# Fitting a minibinder to an HPr domain

How can a small protein cover exposed hydrophobic side chains while satisfying the polar and charged groups around them? That is the problem posed by this site on an HPr domain-containing protein from Anaerolineaceae.

Target sequence: MFEQIIEVEHEHGLHARPADLFVRCSNQFSASIYLYNLTRNSDKKANAKGILGVLSLGVRKGDLIKIVAEGEDGAQAIEALTDLIRSNFQE

Starting minibinder, 90 residues: SIDWERFEEIAEEFEELIEAYEDEDYELIVRAMRKINEGGEEDRIAELKALADAIENVFPDRPGRKEIERLVKRLRKLIEEAEEELEEEQ

Predicted structure:
Amino acid sequence: MFEQIIEVEHEHGLHARPADLFVRCSNQFSASIYLYNLTRNSDKKANAKGILGVLSLGVRKGDLIKIVAEGEDGAQAIEALTDLIRSNFQE
Amino acid sequence: SIDWERFEEIAEEFEELIEAYEDEDYELIVRAMRKINEGGEEDRIAELKALADAIENVFPDRPGRKEIERLVKRLRKLIEEAEEELEEEQ
Repeated sequence: MFEQIIEVEHEHGLHARPADLFVRCSNQFSASIYLYNLTRNSDKKANAKGILGVLSLGVRKGDLIKIVAEGEDGAQAIEALTDLIRSNFQE
Repeated sequence: SIDWERFEEIAEEFEELIEAYEDEDYELIVRAMRKINEGGEEDRIAELKALADAIENVFPDRPGRKEIERLVKRLRKLIEEAEEELEEEQ
């Protein structure tokens, strides 16, 4: 199990193009990937591979999220997703 | 179970309402709504709940907000009725 907490700085939070990119990136890996919005409701868990789940978390600019990955490529998934967020979704 | 005819009516109204806004979030939601009918039944209530939450979270103060709120209420009512039917079958 691999996990990372990170702040989303994008103007649109995790919505629109950022959300689409996040979901597409998540789907490149075989690991199970879950997402939490720690700022607003840390009990709600969403599947990072599904766009409705990601949008349902309501991640806004400045929110802290937690990404959890389980599987053989979980470390790589965490690294790719955090790199995407840190690059401000420039890929 | 789920009243798919009512769901399709809600989906059509939503698509017509958001067509004027050309918003990327709404386009992503419409794409996902179309796939709910194609998936397995067991996970569909959870997906419908995520849909209702997604619509509420991505709809800012814009013309049509009251109409969107009405659609979400109809969707949540549909979900509630489906959950009640599932509990009665146990």

The target presents a greasy patch of Ile51, Leu52 and Leu55, with His15, Arg17, Asp20, Lys44 and Ser56 among its neighbors. The binder meets it with helices 2 and 3. All structures and binding outcomes here are computed estimates, untested by experiment. Each round mutates the incumbent, the best design so far.

## Round 1: aspartate 25 to proline

Does this mutation reduce binding to the target?

Prediction: Yes, greatly. In helix 2, the binder's Asp25 lies against target His15 and Ala16 and hydrogen-bonds to the Ala16 backbone. Proline cannot supply that bond and may distort the helix. The variant has no reliably modelled placement.

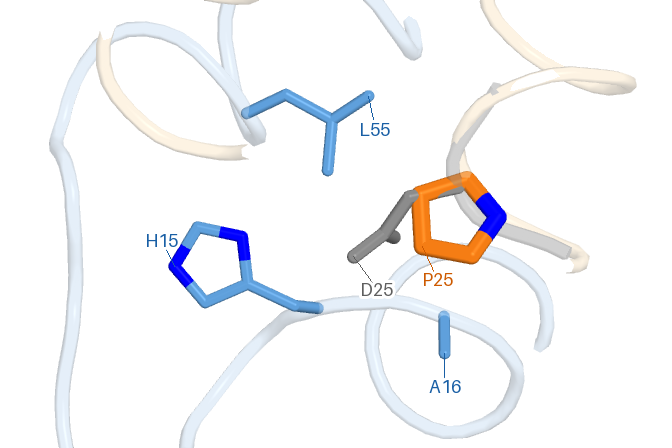
Aspartate 25 to proline near target His15, Ala16 and Leu55, with the old side chain gray, the new one orange and target residues blue. The close-ups each come from a single predicted structure, whose polar contacts are dashed; a bond that most other predictions lack is treated as absent in the text.

## Round 2: alanine 54 to methionine

Does this variant gain or lose affinity relative to the incumbent?

Prediction: It loses a great deal. The binder's Ala54, in helix 3, rests against target Leu55. With methionine the binding mode becomes uncertain, suggesting too little room for a longer side chain, even a hydrophobic one.

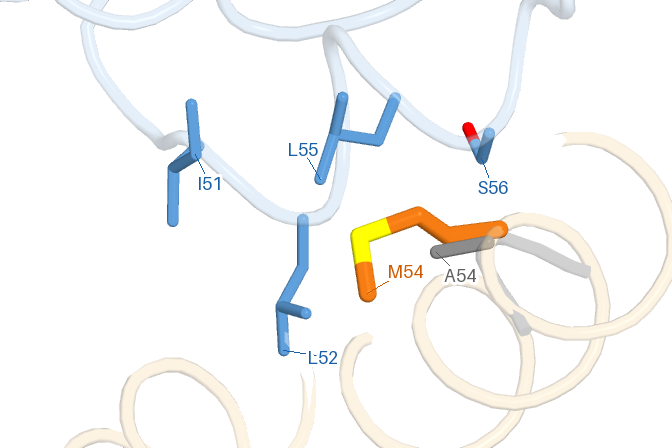
Alanine 54 to methionine, overlaid on the earlier design's pose, near target Leu52, Leu55 and Ser56.

## Round 3: isoleucine 36 to tyrosine, alanine 54 to threonine

Does this variant outperform the incumbent?

Prediction: No, it underperforms badly. The binder's Ile36, in helix 2, grazes target Leu52, while Ala54 meets Leu55. Both replacements add bulk and a hydroxyl beside greasy surface, but no dependable complex emerges, and neither can be blamed individually.

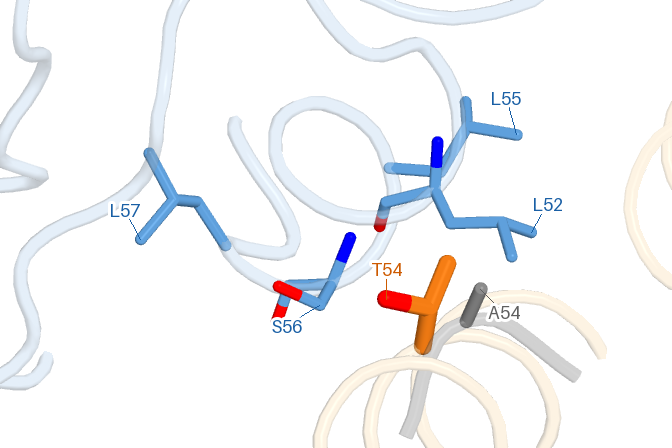
Alanine 54 to threonine, overlaid on the earlier design's pose, near target Leu52, Leu55 and Ser56.

## Round 4: isoleucine 29 to valine

Following this mutation, how does binding compare with the incumbent's?

Prediction: It is weaker. From helix 2, the binder's Ile29 leans on target Leu55. Valine is one carbon smaller and may cover that leucine less well, although the variant's placement is too uncertain to tell.

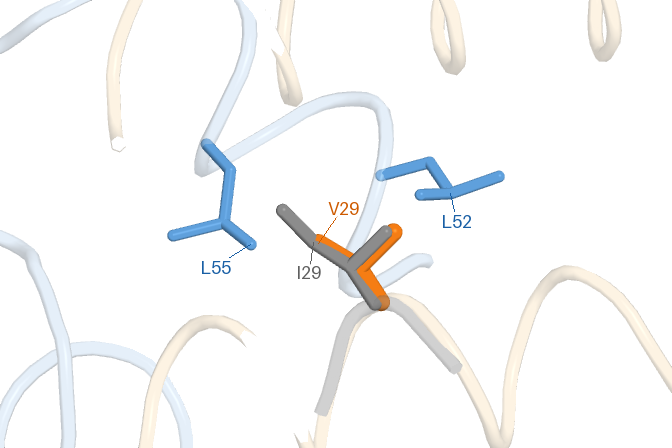
Isoleucine 29 to valine near target Leu52 and Leu55.

## Round 5: arginine 31 to glutamate, alanine 54 to leucine

Is this pair a gain or a loss for binding?

Prediction: Seemingly a loss. The binder's Arg31, in helix 2, sits near the like charge of target Arg24. Glutamate could relieve that repulsion, while leucine could crowd target Leu55. The complex is not modelled convincingly, and the two effects cannot be separated.

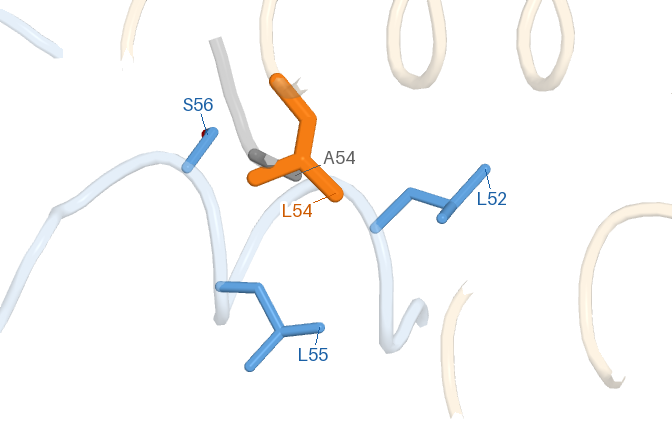
Alanine 54 to leucine near target Leu52, Leu55 and Ser56.

## Round 6: alanine 32 to glycine

Does this mutation reduce binding?

Prediction: No, it increases it. The binder's Ala32, in helix 2, presses against target Leu52, whereas glycine only brushes Ile51 and Leu52. Binder Asn57 also gains a hydrogen bond to the target's Leu55 backbone. Glycine usually destabilizes a helix, but removing the methyl may let the surfaces settle closer. Gly32 is carried forward.

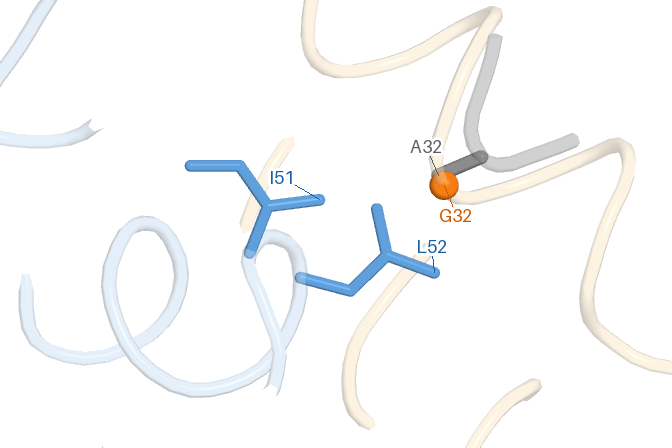
Alanine 32 to glycine near target Ile51 and Leu52.

## Round 7: asparagine 57 to tyrosine

Does this variant gain or lose affinity?

Prediction: Neither; affinity is about the same. In helix 3, the binder's Asn57 hydrogen-bonds to the backbone of target Leu55 and Ser56 and touches Gly58. Tyrosine instead bonds to target Asn41 and lies across Ser56, Leu57 and Gly58, apparently an even trade. The incumbent keeps asparagine.

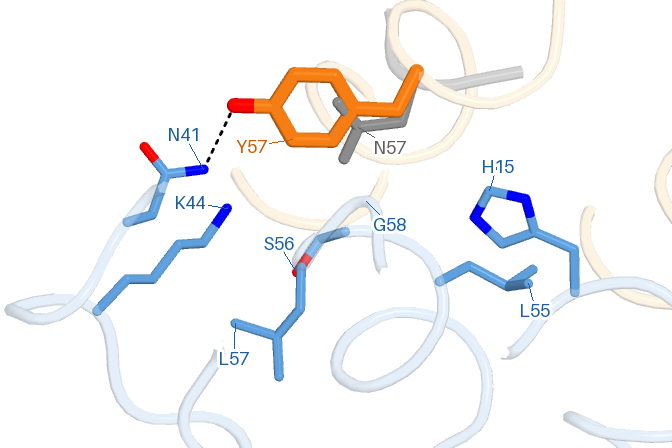
Asparagine 57 to tyrosine near target Asn41, Leu55, Ser56, Leu57 and Gly58.

## Round 8: alanine 54 to arginine

Does this variant bind better than the incumbent?

Prediction: No, far worse. Arginine brings length and charge where the binder's small methyl meets target Leu55, and no trustworthy arrangement results. As with methionine, crowding is a likely cause.

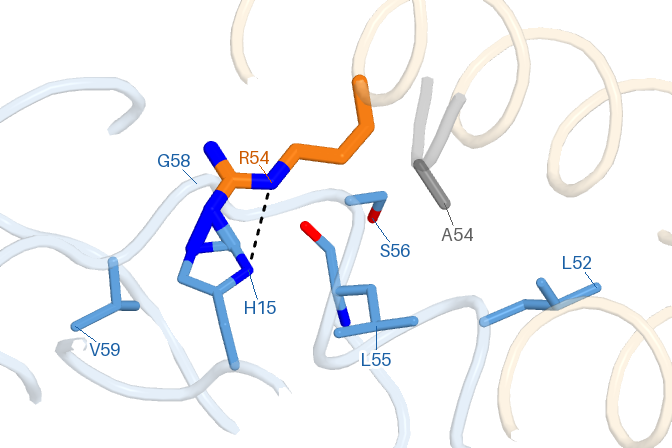
Alanine 54 to arginine near target Leu52, Leu55 and Ser56.

## Round 9: glutamate 47 to phenylalanine

After this mutation, how does the binder compare with the incumbent?

Prediction: It binds much more weakly. The binder's Glu47, in helix 3, only skims target Leu52. Phenylalanine makes fuller contact, but binder Ile36 loses the hold it now has on that leucine. The ring may displace a better-fitting partner.

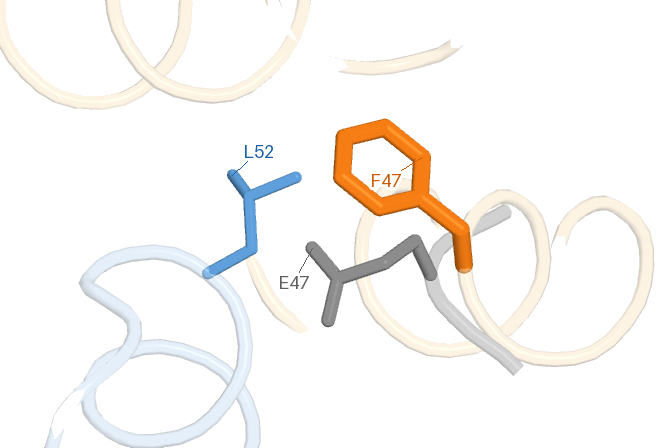
Glutamate 47 to phenylalanine near target Leu52.

## Round 10: aspartate 25 to histidine, leucine 51 to valine

Is this combination a gain or a loss?

Prediction: Apparently a large loss. Binder His25 touches target His15 but gives up aspartate's contact and backbone hydrogen bond with Ala16. In helix 3, binder Val51 still meets target Leu52, as leucine did. Binder Glu24 and Leu28 also lose touch with target Arg17 and Ile51, respectively. The missing bond would fit the proline result, though valine may contribute.

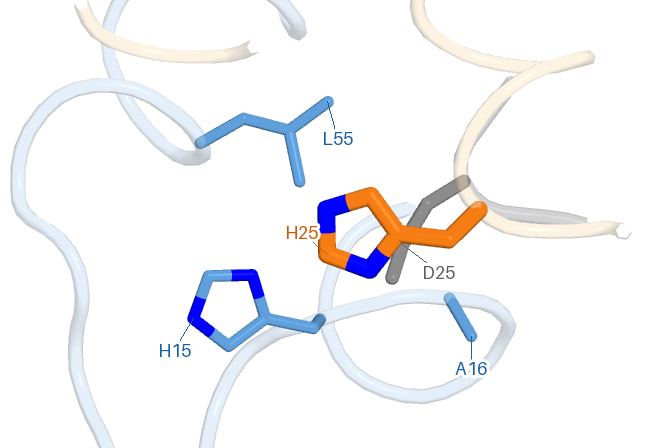
Aspartate 25 to histidine near target His15, Ala16 and Leu55.

## Round 11: methionine 33 to tyrosine

Does this mutation weaken binding?

Prediction: Yes, it does. Whether methionine or tyrosine, this residue in the binder's helix 2 makes only glancing contact with target Leu52. The contacts do not explain the decline.

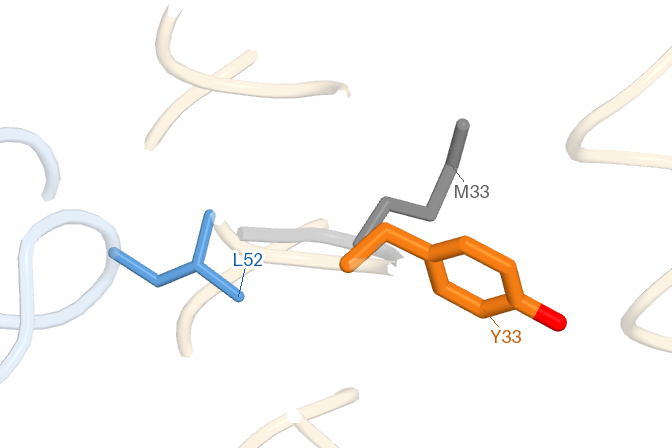
Methionine 33 to tyrosine near target Leu52.

## Round 12: alanine 54 to proline

Does this variant gain or lose affinity?

Prediction: It loses heavily. The binder's Ala54 fits against target Leu55, while the proline variant finds no clear position on the target. Proline removes a backbone NH and probably disturbs helix 3, so this spot seems to need helix compatibility as well as small size.

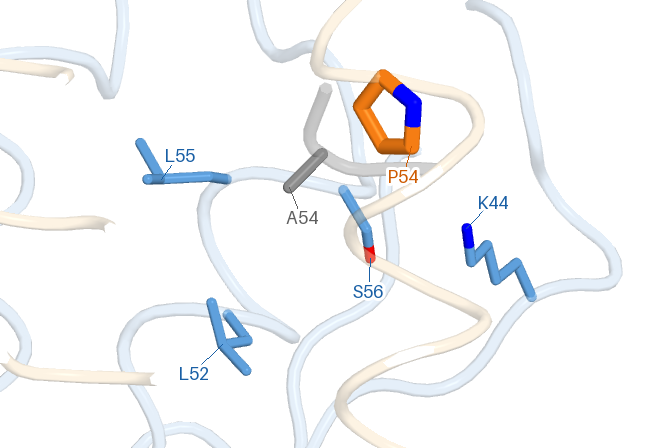
Alanine 54 to proline near target Leu52, Leu55 and Ser56.

## Round 13: alanine 50 to asparagine

Does this variant outperform the incumbent?

Prediction: Yes, by a wide margin. The binder's Ala50, in helix 3, contacts target Leu52. Asparagine keeps that contact, reaches Gly53 and Ser56, and hydrogen-bonds to Lys44 and Ser56. An amide can both donate and accept hydrogen bonds, which probably suits this polar border of the greasy patch. Asn50 joins Gly32 in the incumbent.

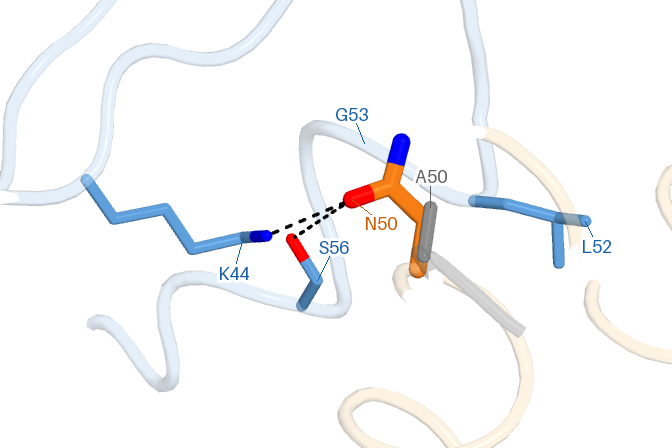
Alanine 50 to asparagine near target Lys44, Leu52, Gly53 and Ser56.

## Round 14: leucine 28 to isoleucine, asparagine 57 to lysine

Following these mutations, how does binding compare?

Prediction: It is far weaker. In helix 2, the binder's Leu28 touches target Ala16, Asp20 and Ile51; isoleucine, branched differently, misses Asp20. Binder Lys57 still meets target Gly58 but loses asparagine's backbone hydrogen bonds and, unlike tyrosine, forms no substitute. Either mutation could be responsible.

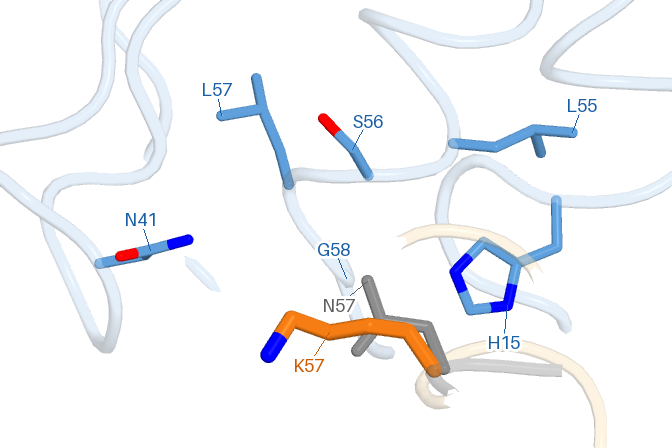
Asparagine 57 to lysine near target Leu55, Ser56 and Gly58.

## Round 15: glutamate 88 to arginine

Is this mutation a gain or a loss?

Prediction: Seemingly a wash. In the binder's helix 4, neither side chain makes lasting contact with the target, which probably explains why reversing the charge matters little. Glu88 stays.

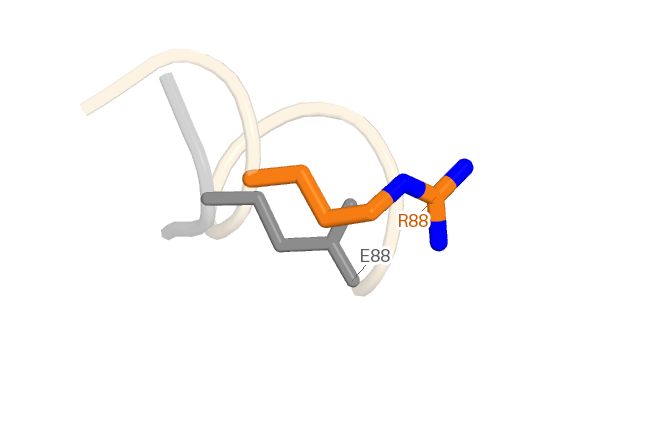
Glutamate 88 to arginine, with no target residue near enough to draw.

## Round 16: glutamate 24 to proline, glutamate 87 to alanine

Does this pair reduce binding?

Prediction: No, binding roughly holds. The binder's Glu24 touches target Ala16 and Arg17. Proline retains only Ala16, and binder Asp25 loses its close fit against that residue. Position 87, in helix 4, stays clear of the target. Proline may be tolerated because position 24 lies near the start of helix 2. Neither mutation is kept.

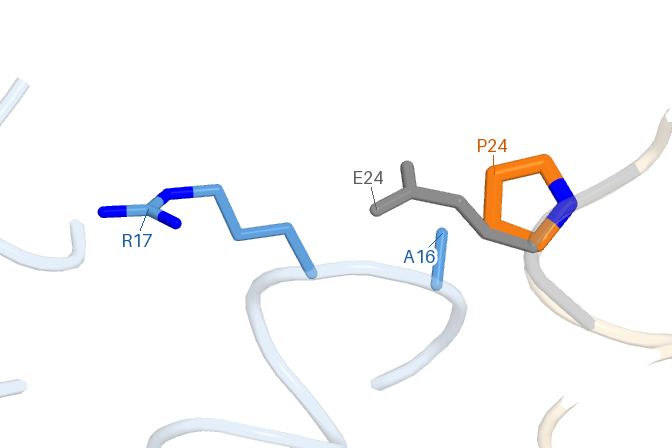
Glutamate 24 to proline near target Ala16 and Arg17.

## Round 17: phenylalanine 59 to serine, proline 60 to glutamate

Does this variant gain or lose affinity?

Prediction: It gains. The binder's Phe59 and Pro60, at the end of helix 3, do not engage the target, and neither does Ser59. Glu60, however, forms a salt bridge with target Arg60, and binder Asp25 regains contact with target His15. The charge pair is a plausible cause, but serine's share is unknown. Both mutations are carried forward.

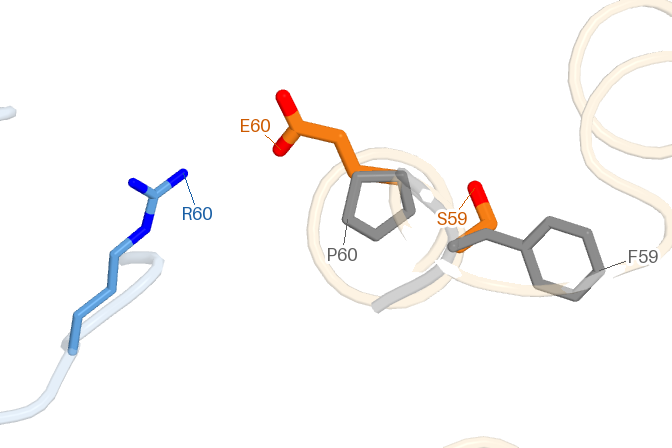
Proline 60 to glutamate and phenylalanine 59 to serine, with target Arg60.

## Round 18: glutamate 5 to lysine

Does this variant outperform the incumbent?

Prediction: No, they perform alike. In the binder's helix 1, neither residue has a consistent partner on the target, so the charge probably has little influence. Glu5 stays.

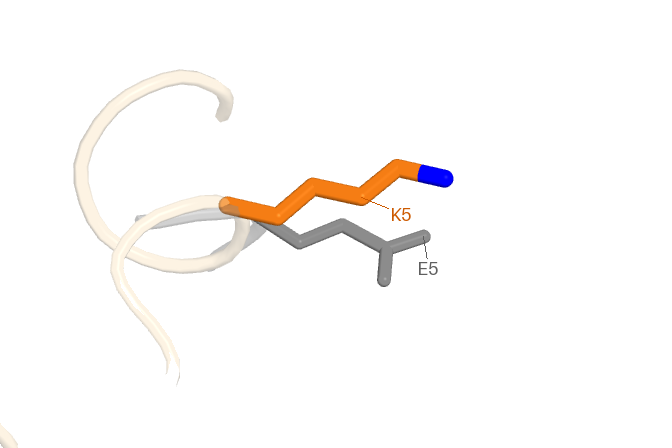
Glutamate 5 to lysine, with no target residue near enough to draw.

## What this target wants

The best design comes from round 17 and carries Gly32, Asn50, Ser59 and Glu60. It is predicted to bind far better than the starting design, with a confidently modelled interface.

Final sequence: SIDWERFEEIAEEFEELIEAYEDEDYELIVRGMRKINEGGEEDRIAELKNLADAIENVSEDRPGRKEIERLVKRLRKLIEEAEEELEEEQ

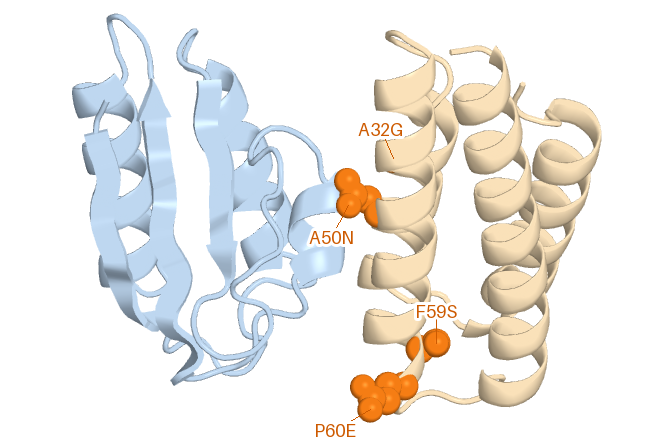
The final complex, with the target pale blue, the binder pale orange and side chains that differ from the start as orange spheres.

The predictions favor a closely fitted hydrophobic center. Binder Leu28 covers target Ile51, Ile36 and Leu51 meet target Leu52, and Ile29 and Ala54 meet target Leu55. Small residues suit the apparently tight spots: glycine at binder position 32 and alanine at 54.

Around that center, they favor polar side chains with specific partners. Binder Asp25 bonds to the target's Ala16 backbone, and Asn50, the clearest single improvement, bonds to Lys44 and Ser56. Binder Asn57 bonds to the backbone of target Leu55 and Ser56, though tyrosine serves about as well. Salt bridges join binder Arg31, Asp53 and Glu60 to target Asp20, Lys44 and Arg60, respectively, but their individual contributions are untested.

The predictions argue against proline at binder position 25 or 54, bulk at 54, valine at 29, tyrosine at 33 and phenylalanine at 47. Reversing the charge at position 5 or 88, away from the interface, offers no expected benefit.